A tryptophan sat on a helix at one side of our binding site, with acidic residues close by and a stretch of β-sheet beyond them. It belonged to our target, a bacterial GIY-YIG domain-containing protein, and the binder facing it was a nanobody. Every structure and every verdict on binding here was predicted by computation, and none was measured.

The target sequence: MAWTYILECSDGSFYTGSTALDDVEARVWQHNNDPDRGANFTRKRRPVHLAYAEQFDRIDDAFAREKQIQGWSRAKKLALIHHRGEDLPALAHPKPVAGEPS

The starting nanobody: EVQLVESGGGLVQPGGSLRLSCAASGFTFSSYKMGWFRQAPGQEREFVALIYSKFPGTDYSDSAKGRFTISRDNAKNTVYLQMNSLKPEDTGVYFCAAWGVVRRGRVLYRQSYWGQGTQVTVSS

The predicted pose of the binder on its target:
């Protein structure tokens, strides 16, 4: 089991990655908290939060998806995030403004 | 129905303390990150503190670090914010927030919930 994910960083930039961890939220925690298992890009832009995650049976497929998404424009990444994330009912309150951990 | 209900706000003198509570219902509390945001009149809502559920750790804004302590009691579905050494600039509406994920097929969506807020006023 594997995941392809997109993180939104503190400066609004996106980071795309993949992981073989069973729990993608554990990987997000590593990006925010682990001195060794994060990435330089996200470490400099903490806190980061989960914007999108997609599960695959195999890490090879998750990695191929990661490479595909990494080639996308910001607009295309936003379209993916919003199309997948807007199927749920809107909450009664505004979204968090800053420090939006996932 | 999801509910986050804040309490414990009020008027306090500079240097004083308050303890905010947020009672949660309608979701699996123990699996959600919990946090506090605040909003002063005419300003954007800003992050104050968060506490993880599945993983150890807390995070604080620069303005809260050293003065505020976030904690949670999963048996009571409640998150707390202990605020010490309060300053006039801490005045605002404090919102409880919860973050988790919902699976739809092979995709996870971010799911967040907000309380209605509780007023904190620090008058000089």
């Amino acid at each position: 089991m594997a995941w392809t994910y997109i993180l939104e960083c503190s400066d609004g930039s996106f980071y795309t990655g993949s992981t073989a961890l069973d729990d993608v939220e554990a990987r997000v925690w590593q990006h925010n908290n682990d001195p060794d298992r994060g990435a330089n890009f996200t470490r400099k832009r903490r806190p980061v939060h989960l914007a999108y995650a997609e599960q695959f049976d195999r890490i090879d497929d998750a990695f191929a998806r990661e490479k595909q998404i990494q080639g996308w424009s910001r607009a295309k990444k936003l379209a993916l995030i919003h199309h997948r994330g807007e199927d749920l009912p809107a909450l009664a309150h505004p979204k968090p403004v800053a420090g939006e951990p996932s | 129905e999801v509910q986050l209900v804040e309490s414990g706000g009020g008027l306090v003198q500079p240097g004083g303390s308050l303890r905010l509570s947020c009672a949660a219902s309608g979701f699996t509390f123990s699996s959600y990150k919990m946090g506090w945001f605040r909003q002063a009149p005419g300003q954007e809502r800003e992050f104050v503190a968060l506490i993880y559920s599945k993983f150890p750790g807390t995070d604080y804004s620069d303005s809260a670090k050293g003065r505020f302590t976030i904690s949670r009691d999963n048996a009571k579905n409640t998150v707390y914010l202990q605020m010490n050494s309060l300053k006039p600039e801490d005045t605002g509406v404090y919102f409880c927030a919860a973050w988790g994920v919902v699976r739809r097929g092979r995709v996870l969506y971010r799911q967040s919930y907000w309380g209605q807020g509780t007023q904190v006023t620090v008058s000089s």

I'll number both chains sequentially, without an antibody scheme. At the start, the nanobody's CDR2 gathered around that tryptophan, target W29, while CDR3 ran along the target strand carrying A53 and Q55. Every mutation was in the nanobody, and each mutant was made from, and compared with, the best design so far, which I'll call the parent sequence.

## Mutant 1: R106E

R106E reversed a charge in CDR3, and computed binding went down. The arginine had formed a salt bridge with target D57, while lying against target Q55 and pairing with its backbone. With glutamate, the nanobody could not be placed reliably. An acid facing an aspartate would plausibly have turned attraction into repulsion.

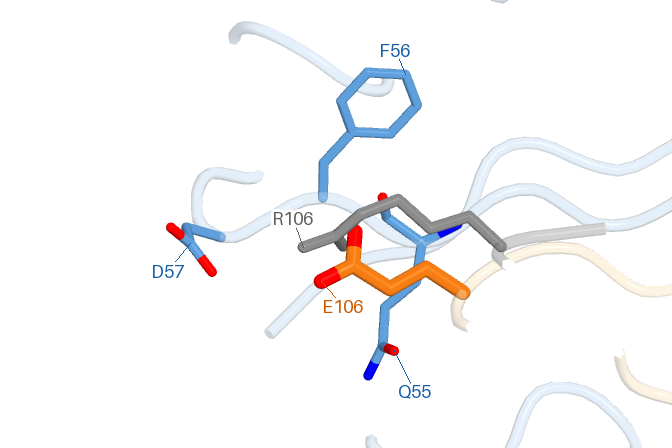
R106E beside target Q55, F56 and D57, with the old side chain gray, the new one orange and the target's residues blue. Throughout, dashed lines are the polar contacts of just the one model drawn; only those that persist from model to model count as bonds in the text.

## Mutant 2: L108G

Two residues along, L108G underperformed in silico. The leucine had rested against target W3 and A53 and shared a backbone hydrogen bond with A53. The mutant gave no dependable complex. Glycine offers no side chain to bury and loosens the backbone, and either could have been costly.

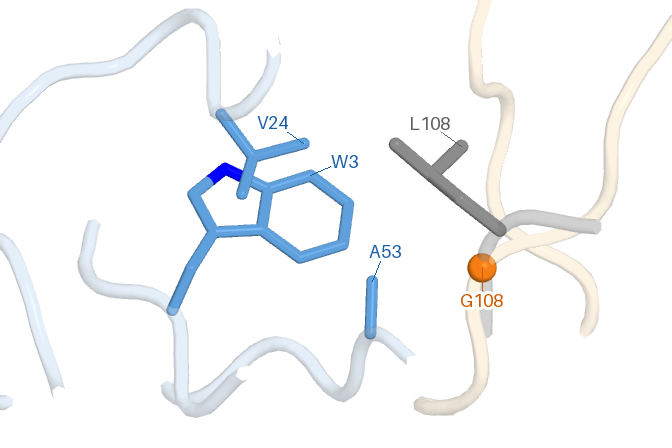
L108G with target W3, V24 and A53.

## Mutant 3: F55I and R106K

Computed binding fell when F55I in CDR2 was paired with R106K. Nanobody F55 had covered E25, A26 and W29 on the target helix, and R106 had reached target D57. Both mutations look conservative, but isoleucine lacks the flat ring and lysine lacks arginine's broad charged tip. No trustworthy arrangement emerged, and I can't divide the blame.

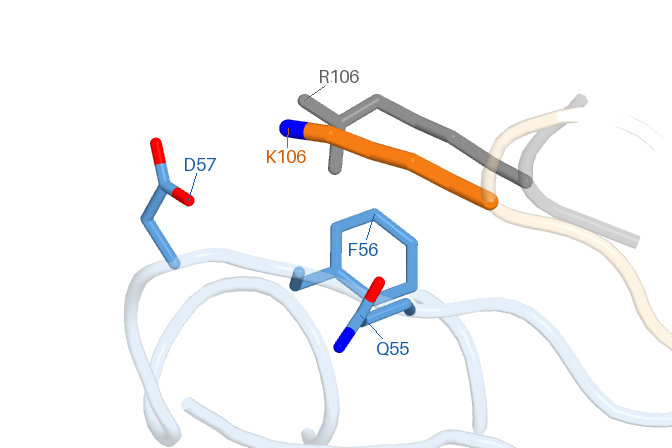
R106K with target Q55, F56 and D57.

## Mutant 4: V101K

The CDR3 mutant V101K underperformed the parent sequence in silico. The valine had only grazed target E25 and L50. You might expect a lysine to welcome a nearby glutamate, yet the complex became uncertain. Perhaps the space suited a compact, nonpolar side chain, though such faint contacts explain little.

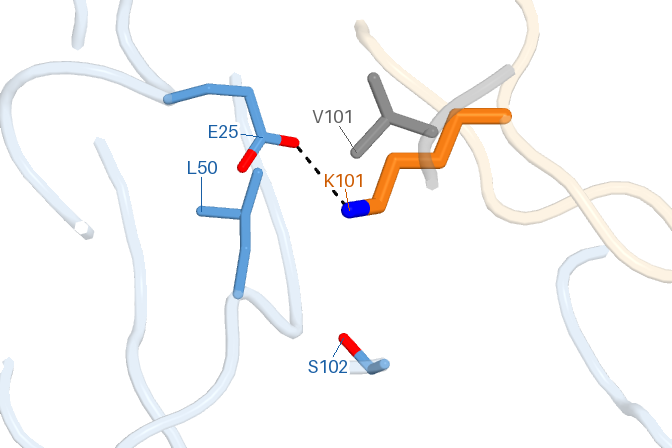
V101K with target E25, L50 and S102.

## Mutant 5: R104N

With R104N, also in CDR3, computed binding stayed about level, and the parent sequence was kept. A salt bridge to target D87 gave way to a glancing touch on target R84. The nanobody shifted, and its R110 traded packing against target E100 for target A51. That bridge to D87 therefore seemed dispensable.

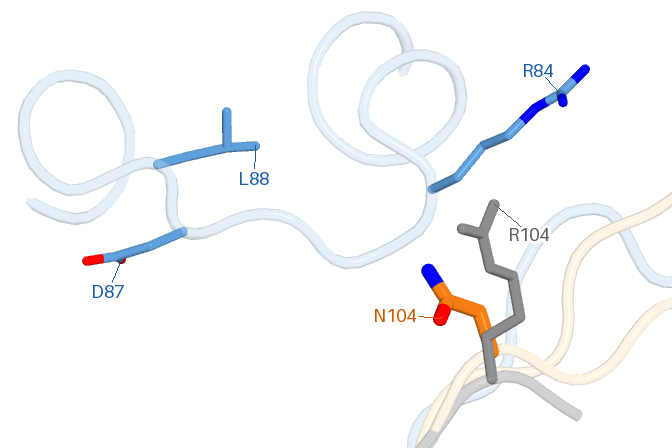
R104N with target R84, D87 and L88.

## Mutant 6: R110Y

R110Y sent computed binding down. This CDR3 arginine had lain against target E100 and formed a salt bridge with it. With tyrosine there was no reliable model to inspect. A bulky, rigid ring may have fitted poorly here, so the result need not mean that the charge was essential.

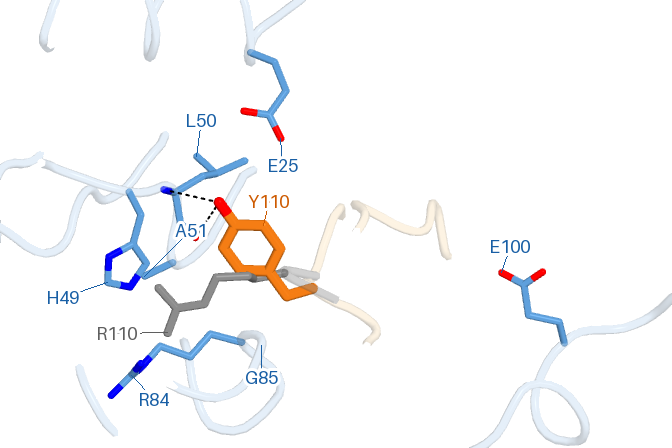
R110Y among target residues including H49, A51, R84 and E100.

## Mutant 7: L50R and L108G

Combining L50R in CDR2 with L108G left computed binding essentially unchanged, and neither was carried forward. Nanobody G108 kept the backbone bond to target A53 but lost the leucine's packing. Nanobody L50 had lacked a steady partner, whereas R50 hydrogen-bonded to the backbone of target G99 and leaned on target P101.

The nanobody also moved: its K54 lost the salt bridges to target D23 and E25, while its K33 picked up E25 and its S53 picked up D23. Since L108G alone had underperformed in silico, the new arginine apparently compensated.

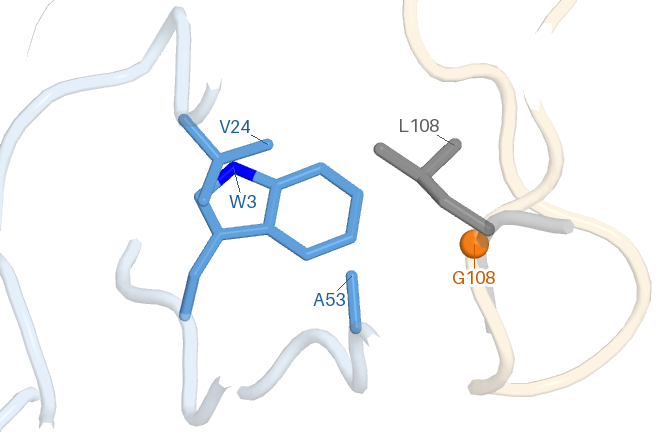
L108G in the double mutant, with target W3, V24 and A53.

## Mutant 8: L50K and Y113K

Two lysines, L50K and Y113K, together underperformed in silico. Nanobody L50 had made no lasting contact, and Y113, at the end of CDR3, had merely brushed target L91. The mutant's placement was uncertain, and the old contacts did not reveal which mutation was responsible.

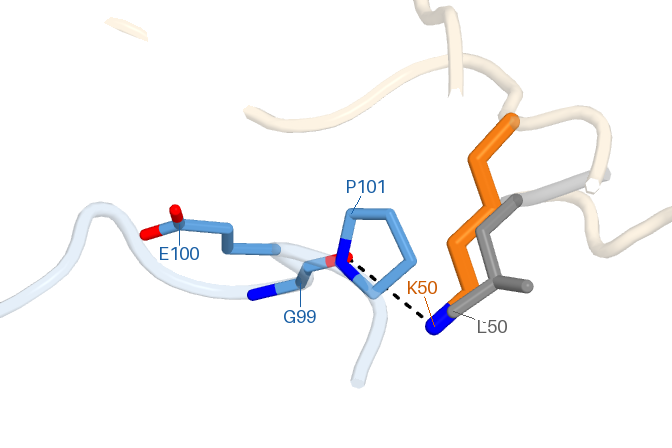
L50K with target G99, E100 and P101.

## Mutant 9: K33Q and R110P

K33Q in CDR1 came with R110P in CDR3, and computed binding went up, so both entered the parent sequence. Position 110 gave up its salt bridge to target E100, and the proline settled against target A51 and H93. Nanobody Q33 just skimmed target V97 and A98, where the lysine had held no steady contact. As the nanobody shifted, its W99 gained packing on target V97.

Proline's small ring may have fitted beside the target strand while stiffening the loop. This pair alone, however, could not assign the credit.

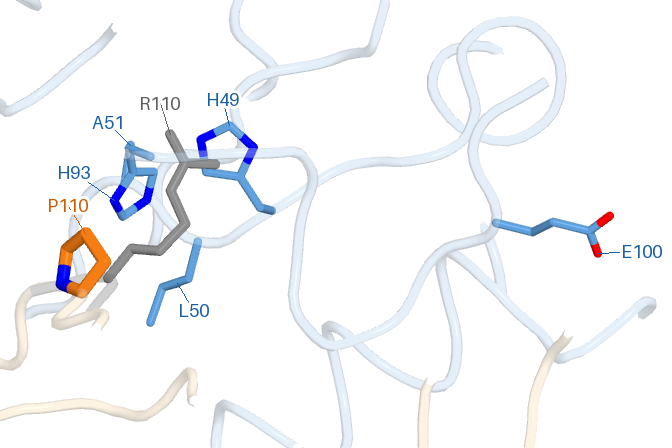
R110P with target H49, L50, A51, H93 and E100.

## Mutant 10: W99R

W99R, near the base of CDR3, outperformed the parent sequence in silico and was carried forward. The tryptophan had been lying against target P94 and V97, and the arginine lay instead against H49, on a target strand. In the accompanying shift, nanobody R104 gained a salt bridge to target E86. The new arginine made no salt bridge itself, so its reach and flexibility may have mattered as much as its charge.

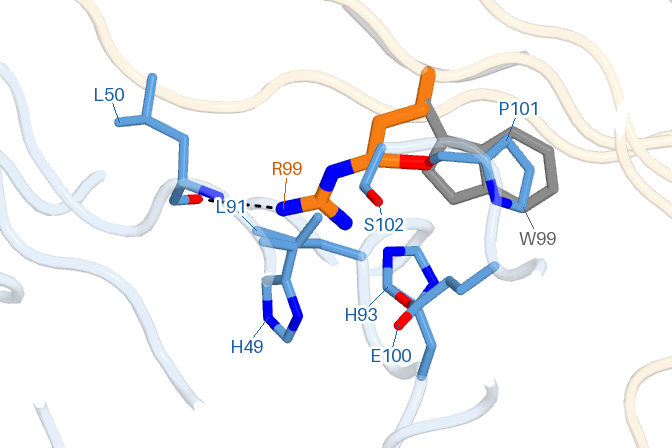
W99R among target residues including H49, L50, H93 and E100.

## Mutant 11: L50V and R106Y

For L50V with R106Y, computed binding dropped. Nanobody position 50 had no steady partner before or after. The tyrosine at 106 preserved the backbone pairing with target Q55 and packed against it, but the salt bridge to target D57 was gone. Over in CDR2, P56 lost its packing on target W29, and nanobody Y52 moved its hydrogen bond from target N33 to N32. Losing the bridge was a plausible cause, although L50V was never tested alone.

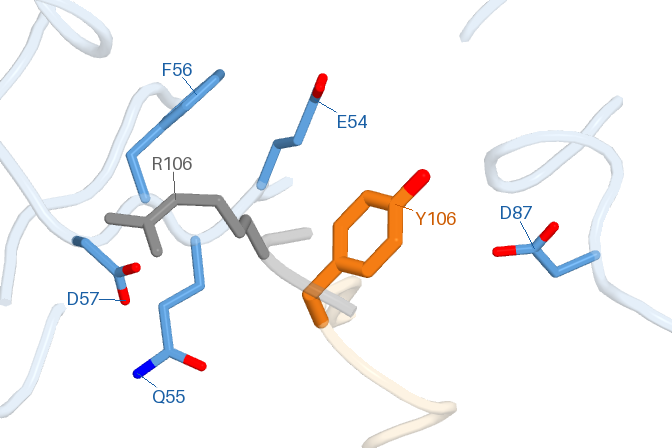
R106Y with target E54, Q55, F56, D57 and D87.

## Mutant 12: Q33T

Back in CDR1, Q33T underperformed in silico. Neither glutamine nor threonine held on to the target in this background. The nanobody shifted and its R104 lost the bridge to target E86, but no direct contact accounted for the result.

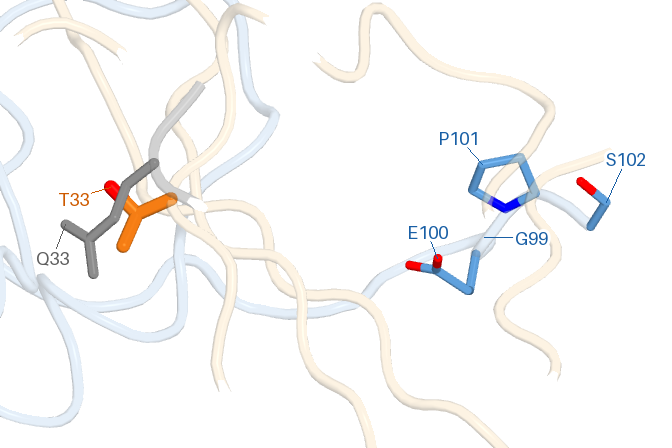
Q33T with target G99, E100, P101 and S102.

## Mutant 13: F55Y and Q111K

F55Y and Q111K together lowered computed binding. The tyrosine still covered target A26 and W29 and added a hydrogen bond to target D23, but it no longer packed against target E25. Position 111, in CDR3, had no steady contact either way. Whichever mutation was at fault, a new hydrogen bond did not guarantee a better prediction.

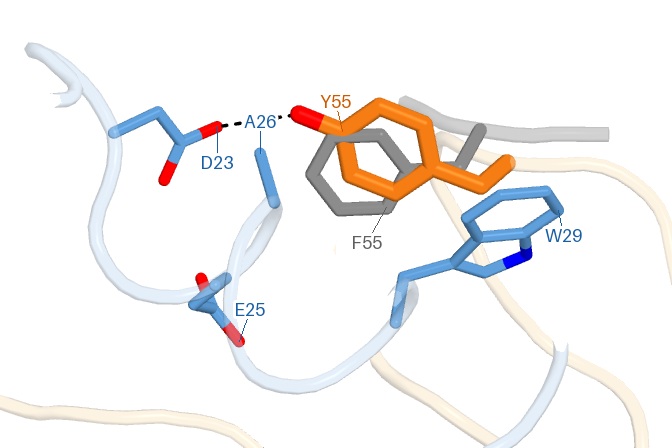
F55Y with target D23, E25, A26 and W29.

## Mutant 14: R103Y

R103Y underperformed in silico by a wide margin. This CDR3 arginine had hydrogen-bonded to target Q55, and with tyrosine no convincing complex formed. I would infer that a long, flexible hydrogen-bond donor suited the spot, perhaps helped by the acidic target residues nearby, and that a stiff, neutral ring could not substitute.

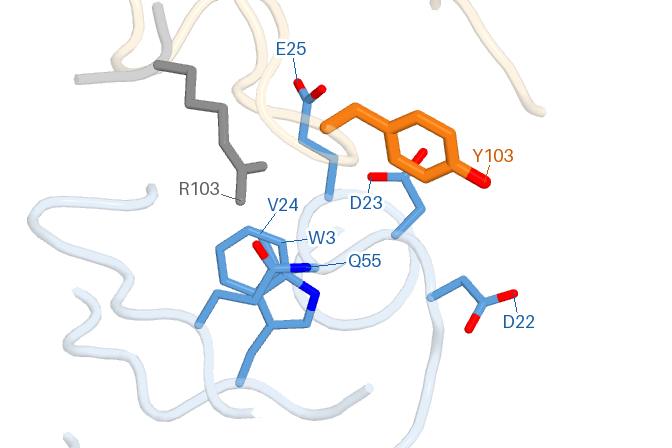
R103Y laid onto the parent sequence's pose, with target W3, D22, D23, V24, E25 and Q55.

## Mutant 15: R99G and V107F

When R99G and V107F were combined in CDR3, computed binding fell steeply. Nanobody R99 had rested on target H49, and V107 on target Y52. The mutant could not be positioned with confidence. Glycine removed a packing side chain and phenylalanine may have crowded the strand, but their effects could not be separated.

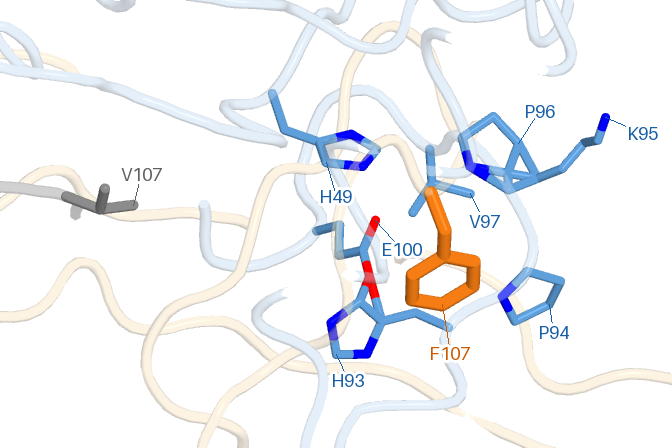
V107F laid onto the parent sequence's pose, with target residues including H49, H93, P94 and V97.

## Mutant 16: Q33K

Q33K restored the starting lysine and outperformed the parent sequence in silico, taking its place. Neither residue had a steady target contact. The nanobody shifted, its Y52 losing packing on target N33 and its R104 losing the bridge to target E86, so the contacts did not explain the gain. The result did suggest that R110P had driven the improvement in mutant 9, although W99R had since changed the background.

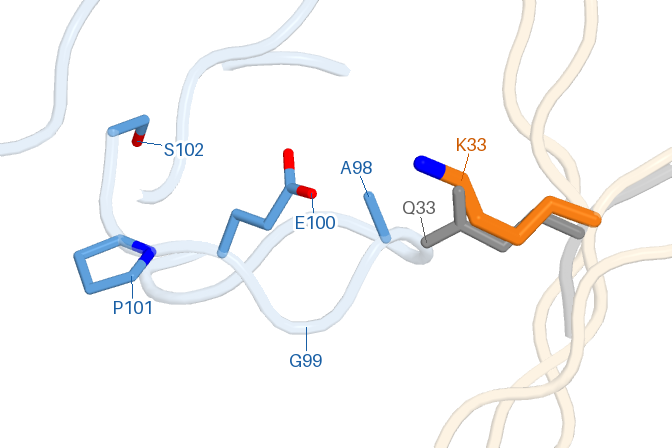
Q33K with target A98, G99, E100, P101 and S102.

## Mutant 17: V107M

V107M made no real difference to computed binding and was not kept. The methionine maintained valine's packing on target Y52 and extended to target E54. The position seemed to tolerate a longer, flexible side chain without rewarding the extra contact.

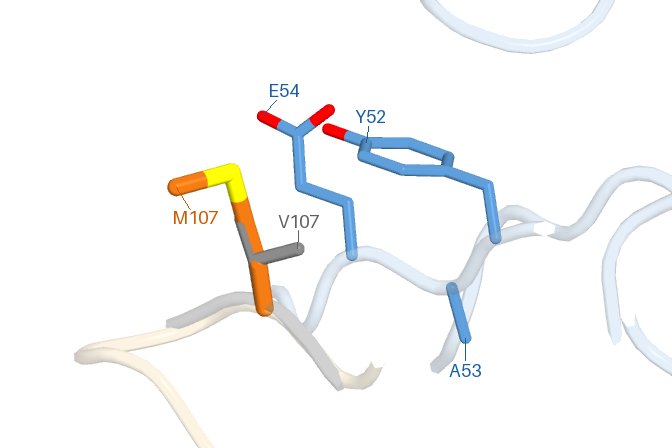
V107M with target Y52, A53 and E54.

## Mutant 18: P56L and P110A

Replacing two prolines, through P56L and P110A, drove computed binding sharply down. Nanobody P56 had packed against target W29 and hydrogen-bonded to it through the backbone, whereas leucine made no stable contact. Nanobody A110 still touched target A51 but lacked the proline's backbone hydrogen bond to target R84.

The losses spread along CDR2, where Y52 let go of target N33 and K54 lost its bridge to target E25. That pattern suggested a disturbed grip on the helix, though either mutation could have contributed.

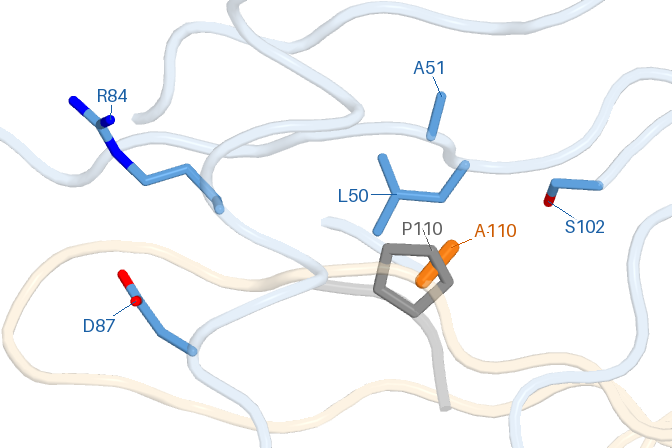
P110A with target L50, A51, R84, D87 and S102.

## Mutant 19: Y113A

Trimming a ring with Y113A gave a mutant that underperformed in silico. Neither side chain engaged the target steadily, so the contacts offered no explanation. The nanobody did shift, and the tyrosine may have been supporting the shape of CDR3.

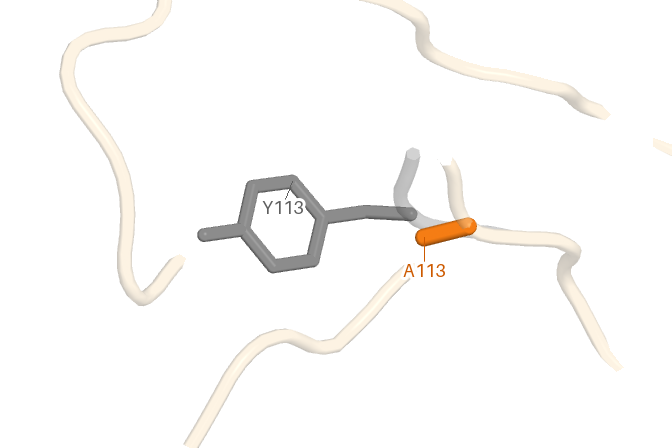
Y113A, with no target residue close enough to be drawn.

## The overall picture

The best design was mutant 16, which differed from the start only by W99R and R110P. It far outperformed the starting nanobody in silico, and its interface was predicted with confidence.

Its sequence: EVQLVESGGGLVQPGGSLRLSCAASGFTFSSYKMGWFRQAPGQEREFVALIYSKFPGTDYSDSAKGRFTISRDNAKNTVYLQMNSLKPEDTGVYFCAARGVVRRGRVLYPQSYWGQGTQVTVSS

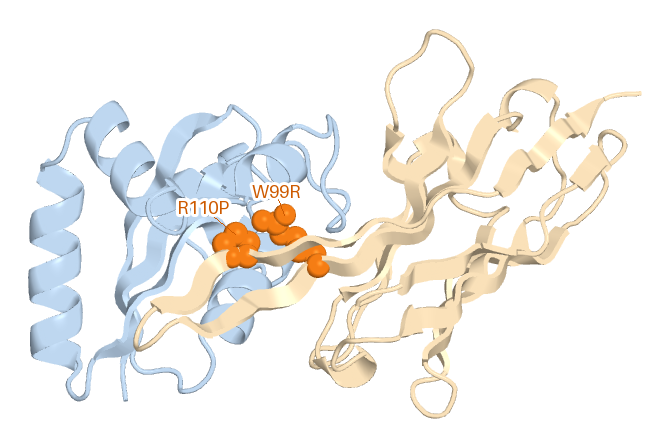
The whole final complex, with the target pale blue, the nanobody pale orange and the changed side chains, R99 and P110, as orange spheres.

So what did this target want from a binder? At the helix, the predictions favored rings around target W29, supplied by nanobody Y52, F55 and P56, with a positive K54 facing target D23 and E25.

Along the strand, they favored a CDR3 whose backbone paired with target A53 and Q55. Arginine was preferred at nanobody position 103, bonding to target Q55, and at 106, bridging to target D57. Hydrophobic packing came from L108 on target W3, valine or methionine at 107 on target Y52, and Y109, which was never varied, on target Y52 and R84. A compact proline at 110 suited target A51, and an arginine at 99 suited target H49 and V97. Nanobody K33 and Y113 were also favored, despite having no steady contact.

The predictions argued against an acid at nanobody position 106, a lysine at 101, tyrosine at 103 or 110, an uncompensated glycine at 108, and replacing both prolines together.